Scientist: The site on this MarR family transcriptional regulator is a mostly helical surface where greasy side chains lie among charged ones. How does a minibinder cover the grease without cutting those charges off from water?

The target is MIAPLVSDLDEQERALLAMDVAWVQWRSEFRQKIVAGGDKPVRSIFEADMIFAIVAHHALKGRPVTLKELATYFGSIATEATISRHIDDMVKNSLVERRLDGKDRRRMFLIPTRRLEGIGHQFEQARLRIMREHGFVWNGGKSTE

The starting binder is MTYLERYFLAAIEYVKEQAKKTGDIEKAKKLAVDLLNYFFGGQLSKEEAEELLKKAFEIIEED

This is the structural model for those sequences.
Amino acid sequence: MIAPLVSDLDEQERALLAMDVAWVQWRSEFRQKIVAGGDKPVRSIFEADMIFAIVAHHALKGRPVTLKELATYFGSIATEATISRHIDDMVKNSLVERRLDGKDRRRMFLIPTRRLEGIGHQFEQARLRIMREHGFVWNGGKSTE
Amino acid sequence: MTYLERYFLAAIEYVKEQAKKTGDIEKAKKLAVDLLNYFFGGQLSKEEAEELLKKAFEIIEED
Repeated sequence: MIAPLVSDLDEQERALLAMDVAWVQWRSEFRQKIVAGGDKPVRSIFEADMIFAIVAHHALKGRPVTLKELATYFGSIATEATISRHIDDMVKNSLVERRLDGKDRRRMFLIPTRRLEGIGHQFEQARLRIMREHGFVWNGGKSTE
Repeated sequence: MTYLERYFLAAIEYVKEQAKKTGDIEKAKKLAVDLLNYFFGGQLSKEEAEELLKKAFEIIEED
């Protein structure tokens, strides 16, 4: 008898599950493409994706974040030390640069590189493609109410 | 068992179904490791991660 977990899901739930699996597969393979020198450091993809989004978002708004500010988004999820190690990896891979605050030299702003910005576009295109492949489409923000 | 652990195992069942179509069990096991890391990151102890992964591999290897 097959395990019923997948077969117990309705069509939409099964599509969501398949979409999640497809994203993880793509994201993991993509990570291997950007790791310099064949190194494969073991770090949470979820934490890396959150850091990516926060750093890029604030830079686009003209208000880049510091490491301390970035760490506040993680609360009890991850320590500043853990986040700092992620940033070290991103700097090594030419994804982020550190820039001193002109007013407070103890503060270091996190600046996305052109490479990170290009990766962000690829992430969004992959998410959109995977969502469409599983029947999830953007309706332009309209509500039927 | 937590909700996230159950959702992870449902994802493993889906991976198993795809592996039956391709015949590639080793690819399925690699994906299971990636799913575990993605869903849980560093939130599981070594022992918890090993136990959950063992369950995932057993599911994938079932007929």

Colleague: We can compare mutants, each built on the running best. Every structure and outcome here is computed by a prediction model, with nothing measured in a lab.

Scientist: Take Y14F, in the binder's first helix. Tyr14 lies against the target's Leu17, Ala18 and Val21. Does its hydroxyl matter?

Colleague: The mutant ranks about level with the start and is set aside. Phe14 covers the same residues, though the pose shifts, so the hydroxyl seems dispensable on this nonpolar patch.

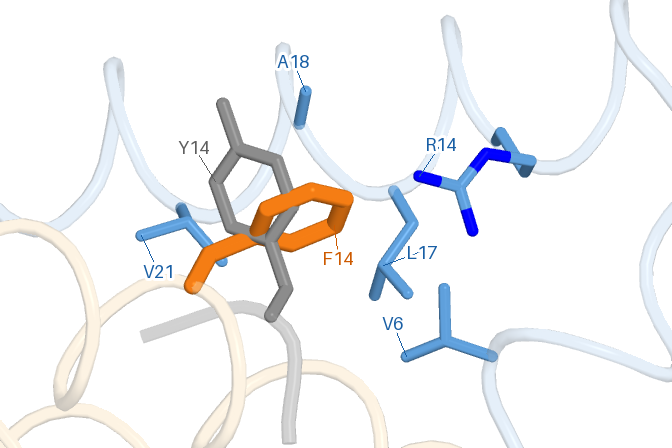
Y14F beside the target's Leu17, Ala18 and Val21, with the old side chain gray, the new one orange and target residues blue. Each close-up shows one of several predicted models, with close polar atoms joined by dashes; a bond that most other predictions lack is treated as absent in the text.

Scientist: What about D34S with Q43Y? Asp34, in the second helix, rests on the target's Ser28, while the loop residue Gln43 has no steady partner.

Colleague: The score hardly moves, so neither is kept. Ser34 only grazes the target's Val24 and Ser28, while Tyr43 hydrogen-bonds to its Glu47 and lies against Ile77. A loss and a gain may cancel, or neither may matter.

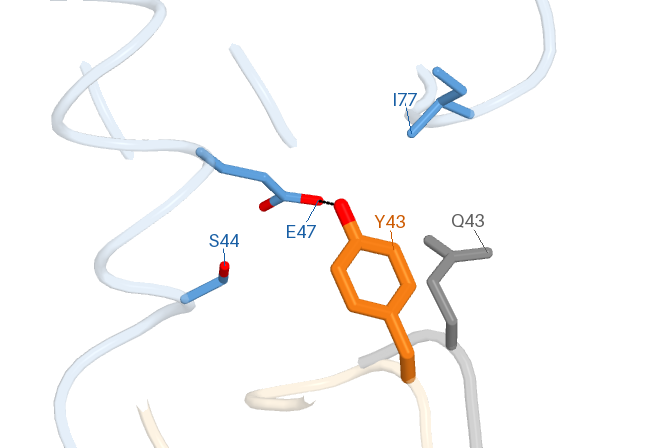
Q43Y with the target's Ser44, Glu47 and Ile77.

Scientist: The binder's Glu13, in the first helix, touches the target's Val6. What does E13Q do?

Colleague: It ties with the start, which stays. The pose shifts and Gln13 just brushes the target's Pro4 and Val6. The charge appears unimportant here.

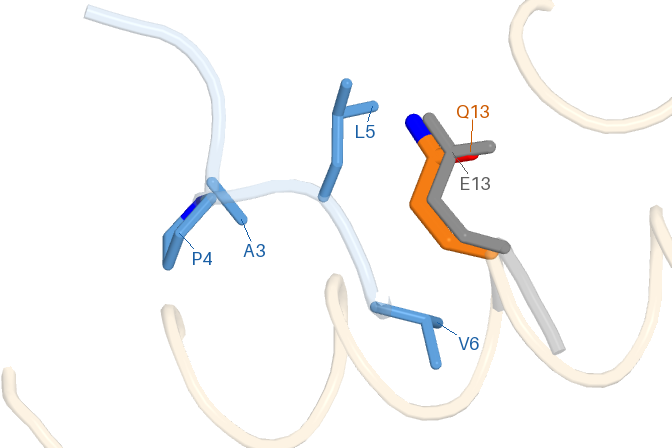
E13Q near the target's Pro4 and Val6.

Scientist: Consider L35E with Y38F, both in the second helix. Leu35 sits on the target's Val21 and Val24. Tyr38 hydrogen-bonds to its Trp23 and packs against Trp23, Val24 and Ile45.

Colleague: That mutant ranks far lower, and the model finds no reliable placement for it. Burying a carboxylate against valines is probably costly, but Phe38 also lacks the hydroxyl, so the blame can't be divided.

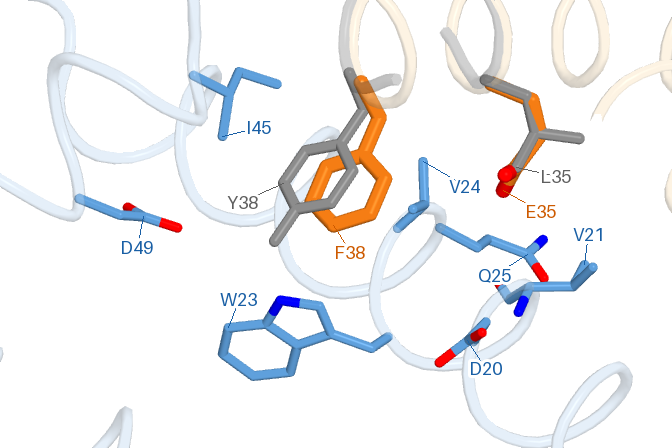
L35E and Y38F laid onto the earlier pose, near the target's Val21, Trp23, Val24 and Ile45.

Scientist: And Y14I, replacing the ring that covers the target's Leu17, Ala18 and Val21?

Colleague: It scores above the start and becomes the running best. Ile14 touches the same residues, but the pose shifts: the binder's Arg6 meets the target's Leu5, and Asp34 forms a salt bridge with the target's Arg31. A compact, branched side chain may let the helices settle together better than either ring does.

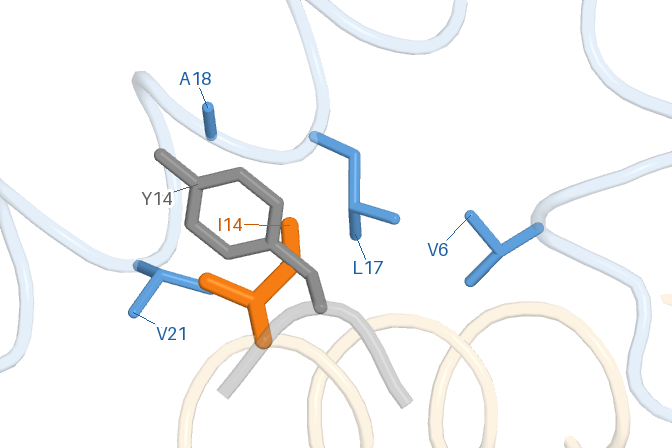
Y14I against the target's Leu17, Ala18 and Val21.

Scientist: In this pose the binder's Tyr38 leans on the target's Trp23 and Val24. How does Y38W fare?

Colleague: It is on a par with the running best, so tyrosine stays. Trp38 keeps both contacts, suggesting that a larger aromatic fits but adds little.

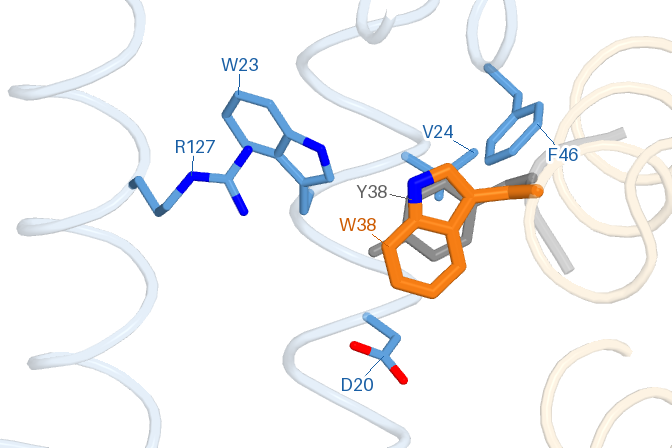
Y38W beside the target's Trp23 and Val24.

Scientist: Suppose K27N accompanies Y38K. Lys27, also in the second helix, skims the target's Gln25 and Glu29, and Tyr38 is on Trp23 and Val24.

Colleague: The pair is predicted to weaken binding. Asn27 only skims Gln25. Lys38 makes a salt bridge with the target's Asp20 and still touches Val24, but leaves Trp23. The new ion pair may not repay the lost ring packing, although K27N could contribute too.

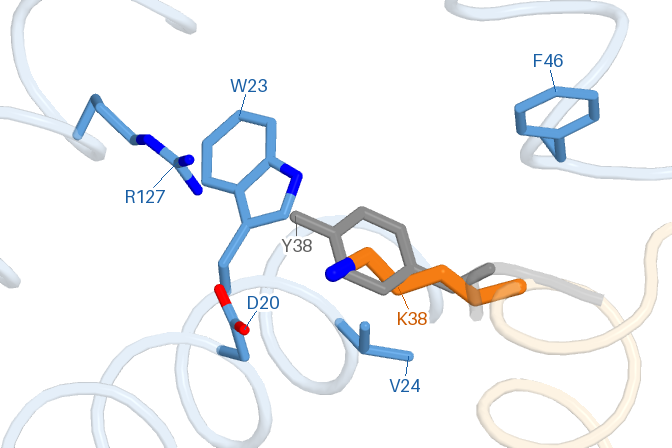
Y38K with the target's Asp20, Trp23 and Val24.

Scientist: What of R6K with F39L? The binder's Arg6, in the first helix, lies on the target's Leu5, and Phe39, in the second, is just within reach of its Asp20.

Colleague: The ranking is essentially unchanged, and both are dropped. Lys6 grazes the target's Pro4, Leu39 has no lasting contact, and the binder's Glu13 leaves Val6. Those contacts seem to count for little in this design.

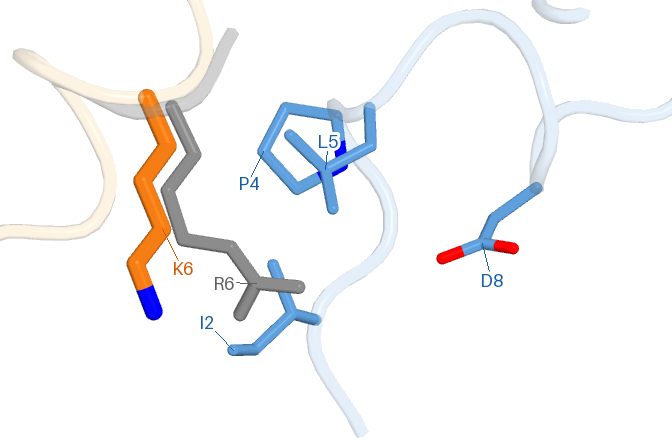
R6K near the target's Pro4 and Leu5.

Scientist: Y7P puts proline in the first helix, where Tyr7 packs against the target's Leu17. What follows?

Colleague: It scores about the same and isn't kept. Pro7 scarcely reaches Leu17 and Arg6 leaves the target's Leu5, but the binder's Glu13 hydrogen-bonds to the target's Val6 backbone, and Tyr38 to its Asp20. These may compensate, and proline generally strains a helix less near its beginning.

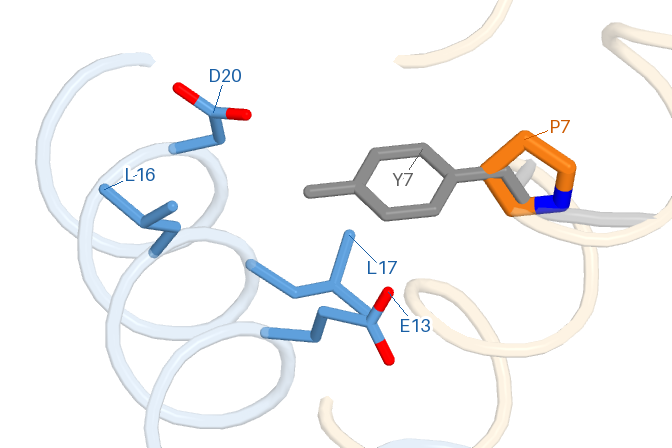
Y7P near the target's Leu17 and Asp20.

Scientist: Gln18, later in that helix, lightly touches the target's Val21 and Gln25. Does Q18S register?

Colleague: Not appreciably, so the running best stands. Ser18 makes no steady contact, which suggests the position is peripheral.

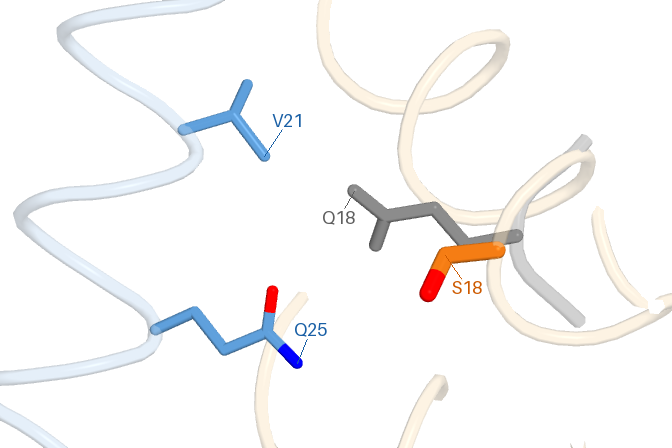
Q18S with the target's Val21 and Gln25.

Scientist: How about G42S, where the binder's loop brushes the target's Ile77?

Colleague: It ranks level and is left behind. Ser42 hydrogen-bonds to the target's Glu47, while Arg6 loses its hold on the target's Leu5. An exposed hydrogen bond competes with water, which may limit its worth.

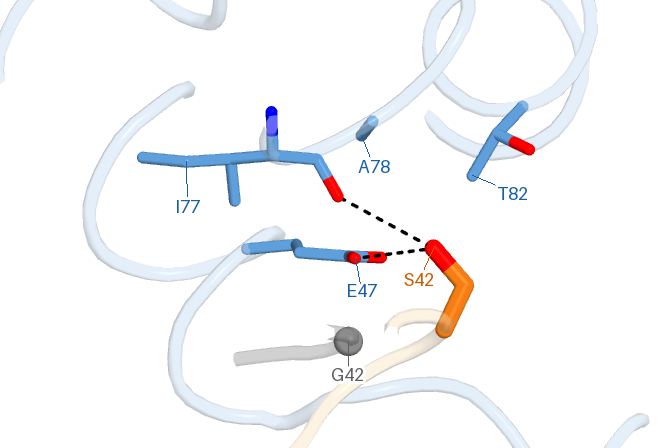
G42S near the target's Glu47 and Ile77.

Scientist: What happens with Y38E, at the ring resting on the target's Trp23 and Val24?

Colleague: The mutant is far inferior by the score, with no trustworthy pose. This single mutation shows that position 38 matters. Glutamate probably fails to cover the nonpolar surface as tyrosine and tryptophan do, and may be repelled by the target's Asp20.

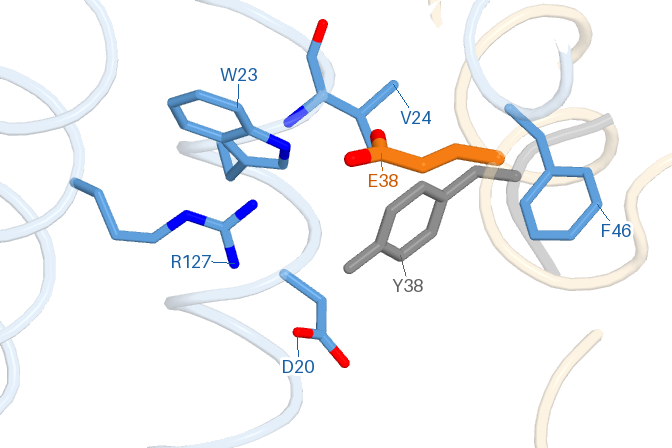
Y38E laid onto the earlier pose, near the target's Asp20, Trp23 and Val24.

Scientist: The binder's Glu17, in the first helix, has no steady contact with the target. What about E17A?

Colleague: It ranks higher and joins Y14I in the running best. Ala17 has no target partner either, so contacts don't explain it. Alanine may stabilize the helix, or shedding a negative charge may suit a site with several acidic residues.

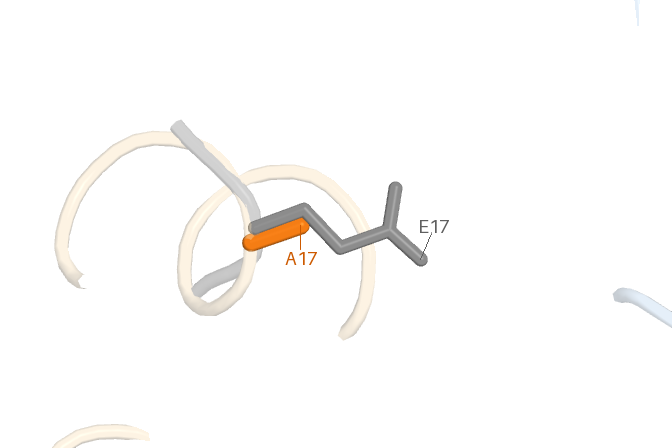
E17A, with no target residue close enough to draw.

Scientist: Now R6M with K27R. The binder's Arg6 lies on the target's Leu5, and Lys27 here forms a salt bridge with its Glu29.

Colleague: That scores below the running best. Arg27 keeps the bridge, Met6 touches the target's Ala3 instead, and the binder's Tyr7 and Phe39 both lose Asp20, which Tyr38 now touches. That rearrangement may be the cost, but neither mutation is isolated.

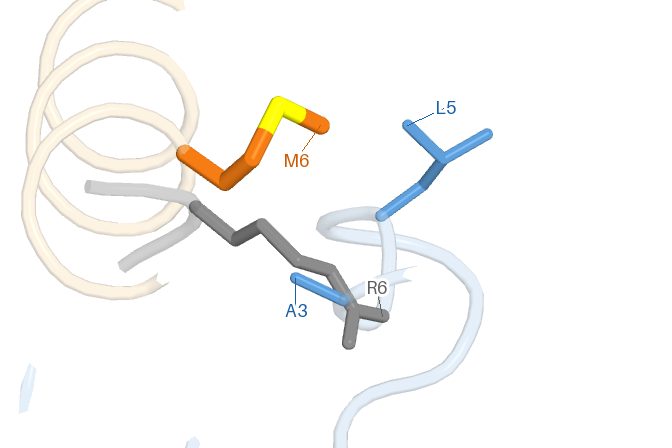
R6M near the target's Ala3 and Leu5.

Scientist: And Y7A? In this design Tyr7 packs on the target's Leu17 and hydrogen-bonds to that residue's backbone and to Asp20.

Colleague: It ranks worse, so tyrosine stays. Ala7 barely reaches Leu17, both hydrogen bonds go, and the binder's Phe39 leaves Asp20. Proline was tolerated when Tyr7 lacked those bonds and other contacts appeared, so the ring's value probably depends on the surrounding design.

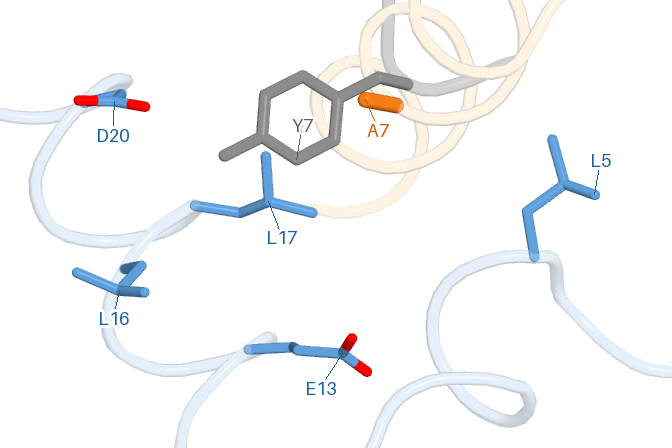
Y7A with the target's Leu17 and Asp20.

Scientist: Consider A11W with G41L. Ala11, in the first helix, sits on the target's Leu17, and the loop's Gly41 grazes its Phe46 and Ile77.

Colleague: The mutant ranks far worse. Trp11 spreads over the target's Leu17, Asp20, Val21 and Val24, and Leu41 meets its loop from Pro41 to Ser44. The pose shifts, and the binder's Lys27, Leu31 and Asp34 lose their respective contacts with Glu29, Val24 and Ser28. Added bulk at either position may lever the second helix out of place.

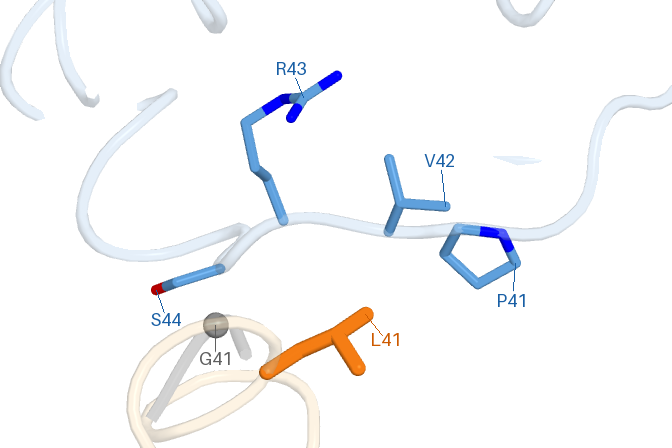
G41L with the old binder laid onto the new pose, near the target's Pro41, Val42, Arg43 and Ser44.

Scientist: What about R6K with N37D? Arg6 is on the target's Leu5, and Asn37, in the second helix, only just meets its Ser44 and Phe46.

Colleague: The pair is predicted to strengthen binding, and both enter the running best. Lys6 stays on Leu5. Asp37 hydrogen-bonds to Ser44 and to the backbone of Ile45 and Phe46, while the binder's Asp34 gains Ile45, and Tyr38 gains Ile45 and Phe46. A carboxylate suits the free backbone NH groups at the start of a helix. That makes N37D a plausible driver, though it never appears alone.

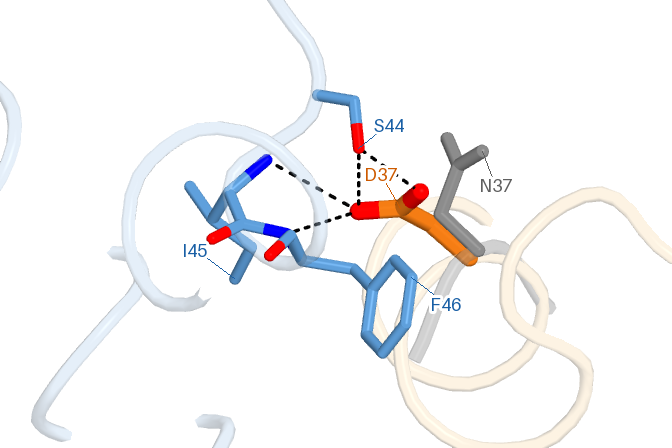
N37D beside the target's Ser44, Ile45 and Phe46.

Scientist: And F39A with I59K? Phe39 packs against the target's Asp20, while Ile59, in the third helix, has no steady target contact.

Colleague: The mutant is inferior by the score and isn't kept. Neither new residue holds the target, and the binder's Tyr7, Ala10 and Tyr38 lose contacts with the target's Leu17 backbone, Val6 and Asp49, respectively. Either mutation might loosen the binder's own packing and disturb its interface.

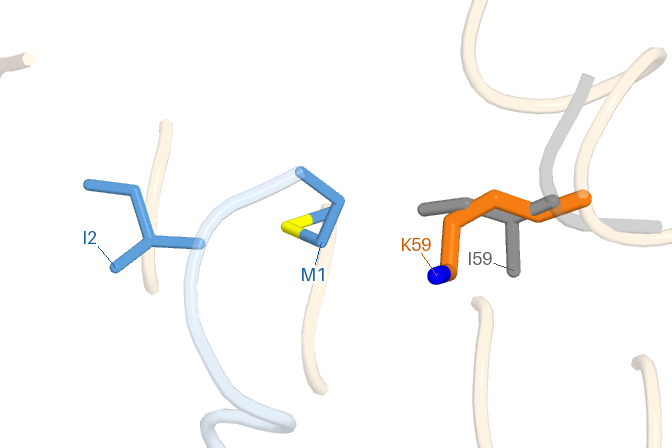
I59K with the target's Met1 and Ile2.

Scientist: Which design comes out best overall?

Colleague: The one carrying Y14I, E17A, R6K and N37D. It ranks far higher than the start, with a confidently predicted interface.

Its sequence is MTYLEKYFLAAIEIVKAQAKKTGDIEKAKKLAVDLLDYFFGGQLSKEEAEELLKKAFEIIEED

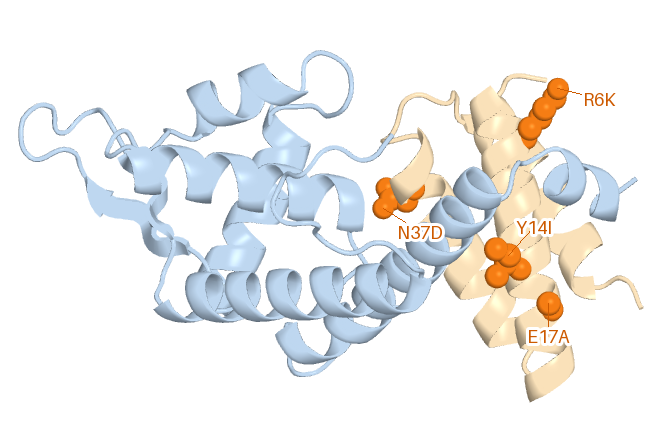
The final complex, with the target pale blue, the binder pale orange and side chains that differ from the start as orange spheres.

Scientist: So what does this target want from a binder?

Colleague: The predictions favor nonpolar cover for the target's Leu17, Ala18, Val21 and Val24, supplied by the binder's Ile14, Leu31 and Leu35, with isoleucine preferred to a ring at 14. Binder position 38 wants an aromatic against the target's Trp23 and Val24, and Tyr7 is favored where it can hydrogen-bond to Asp20 and the Leu17 backbone.

Around that core, the best model pairs the binder's Asp37 with the target's Ser44 to Phe46, Asp34 with Arg31, and Lys27 with Glu29. Alanine is favored at binder position 17, away from the interface.

The predictions argue against charge at 38, especially glutamate. On the weaker evidence of paired mutations, they also discourage charge at 35, bulk at 11 and 41, and alanine at 39 with lysine at 59. New contacts from the binder's loop bring no predicted gain.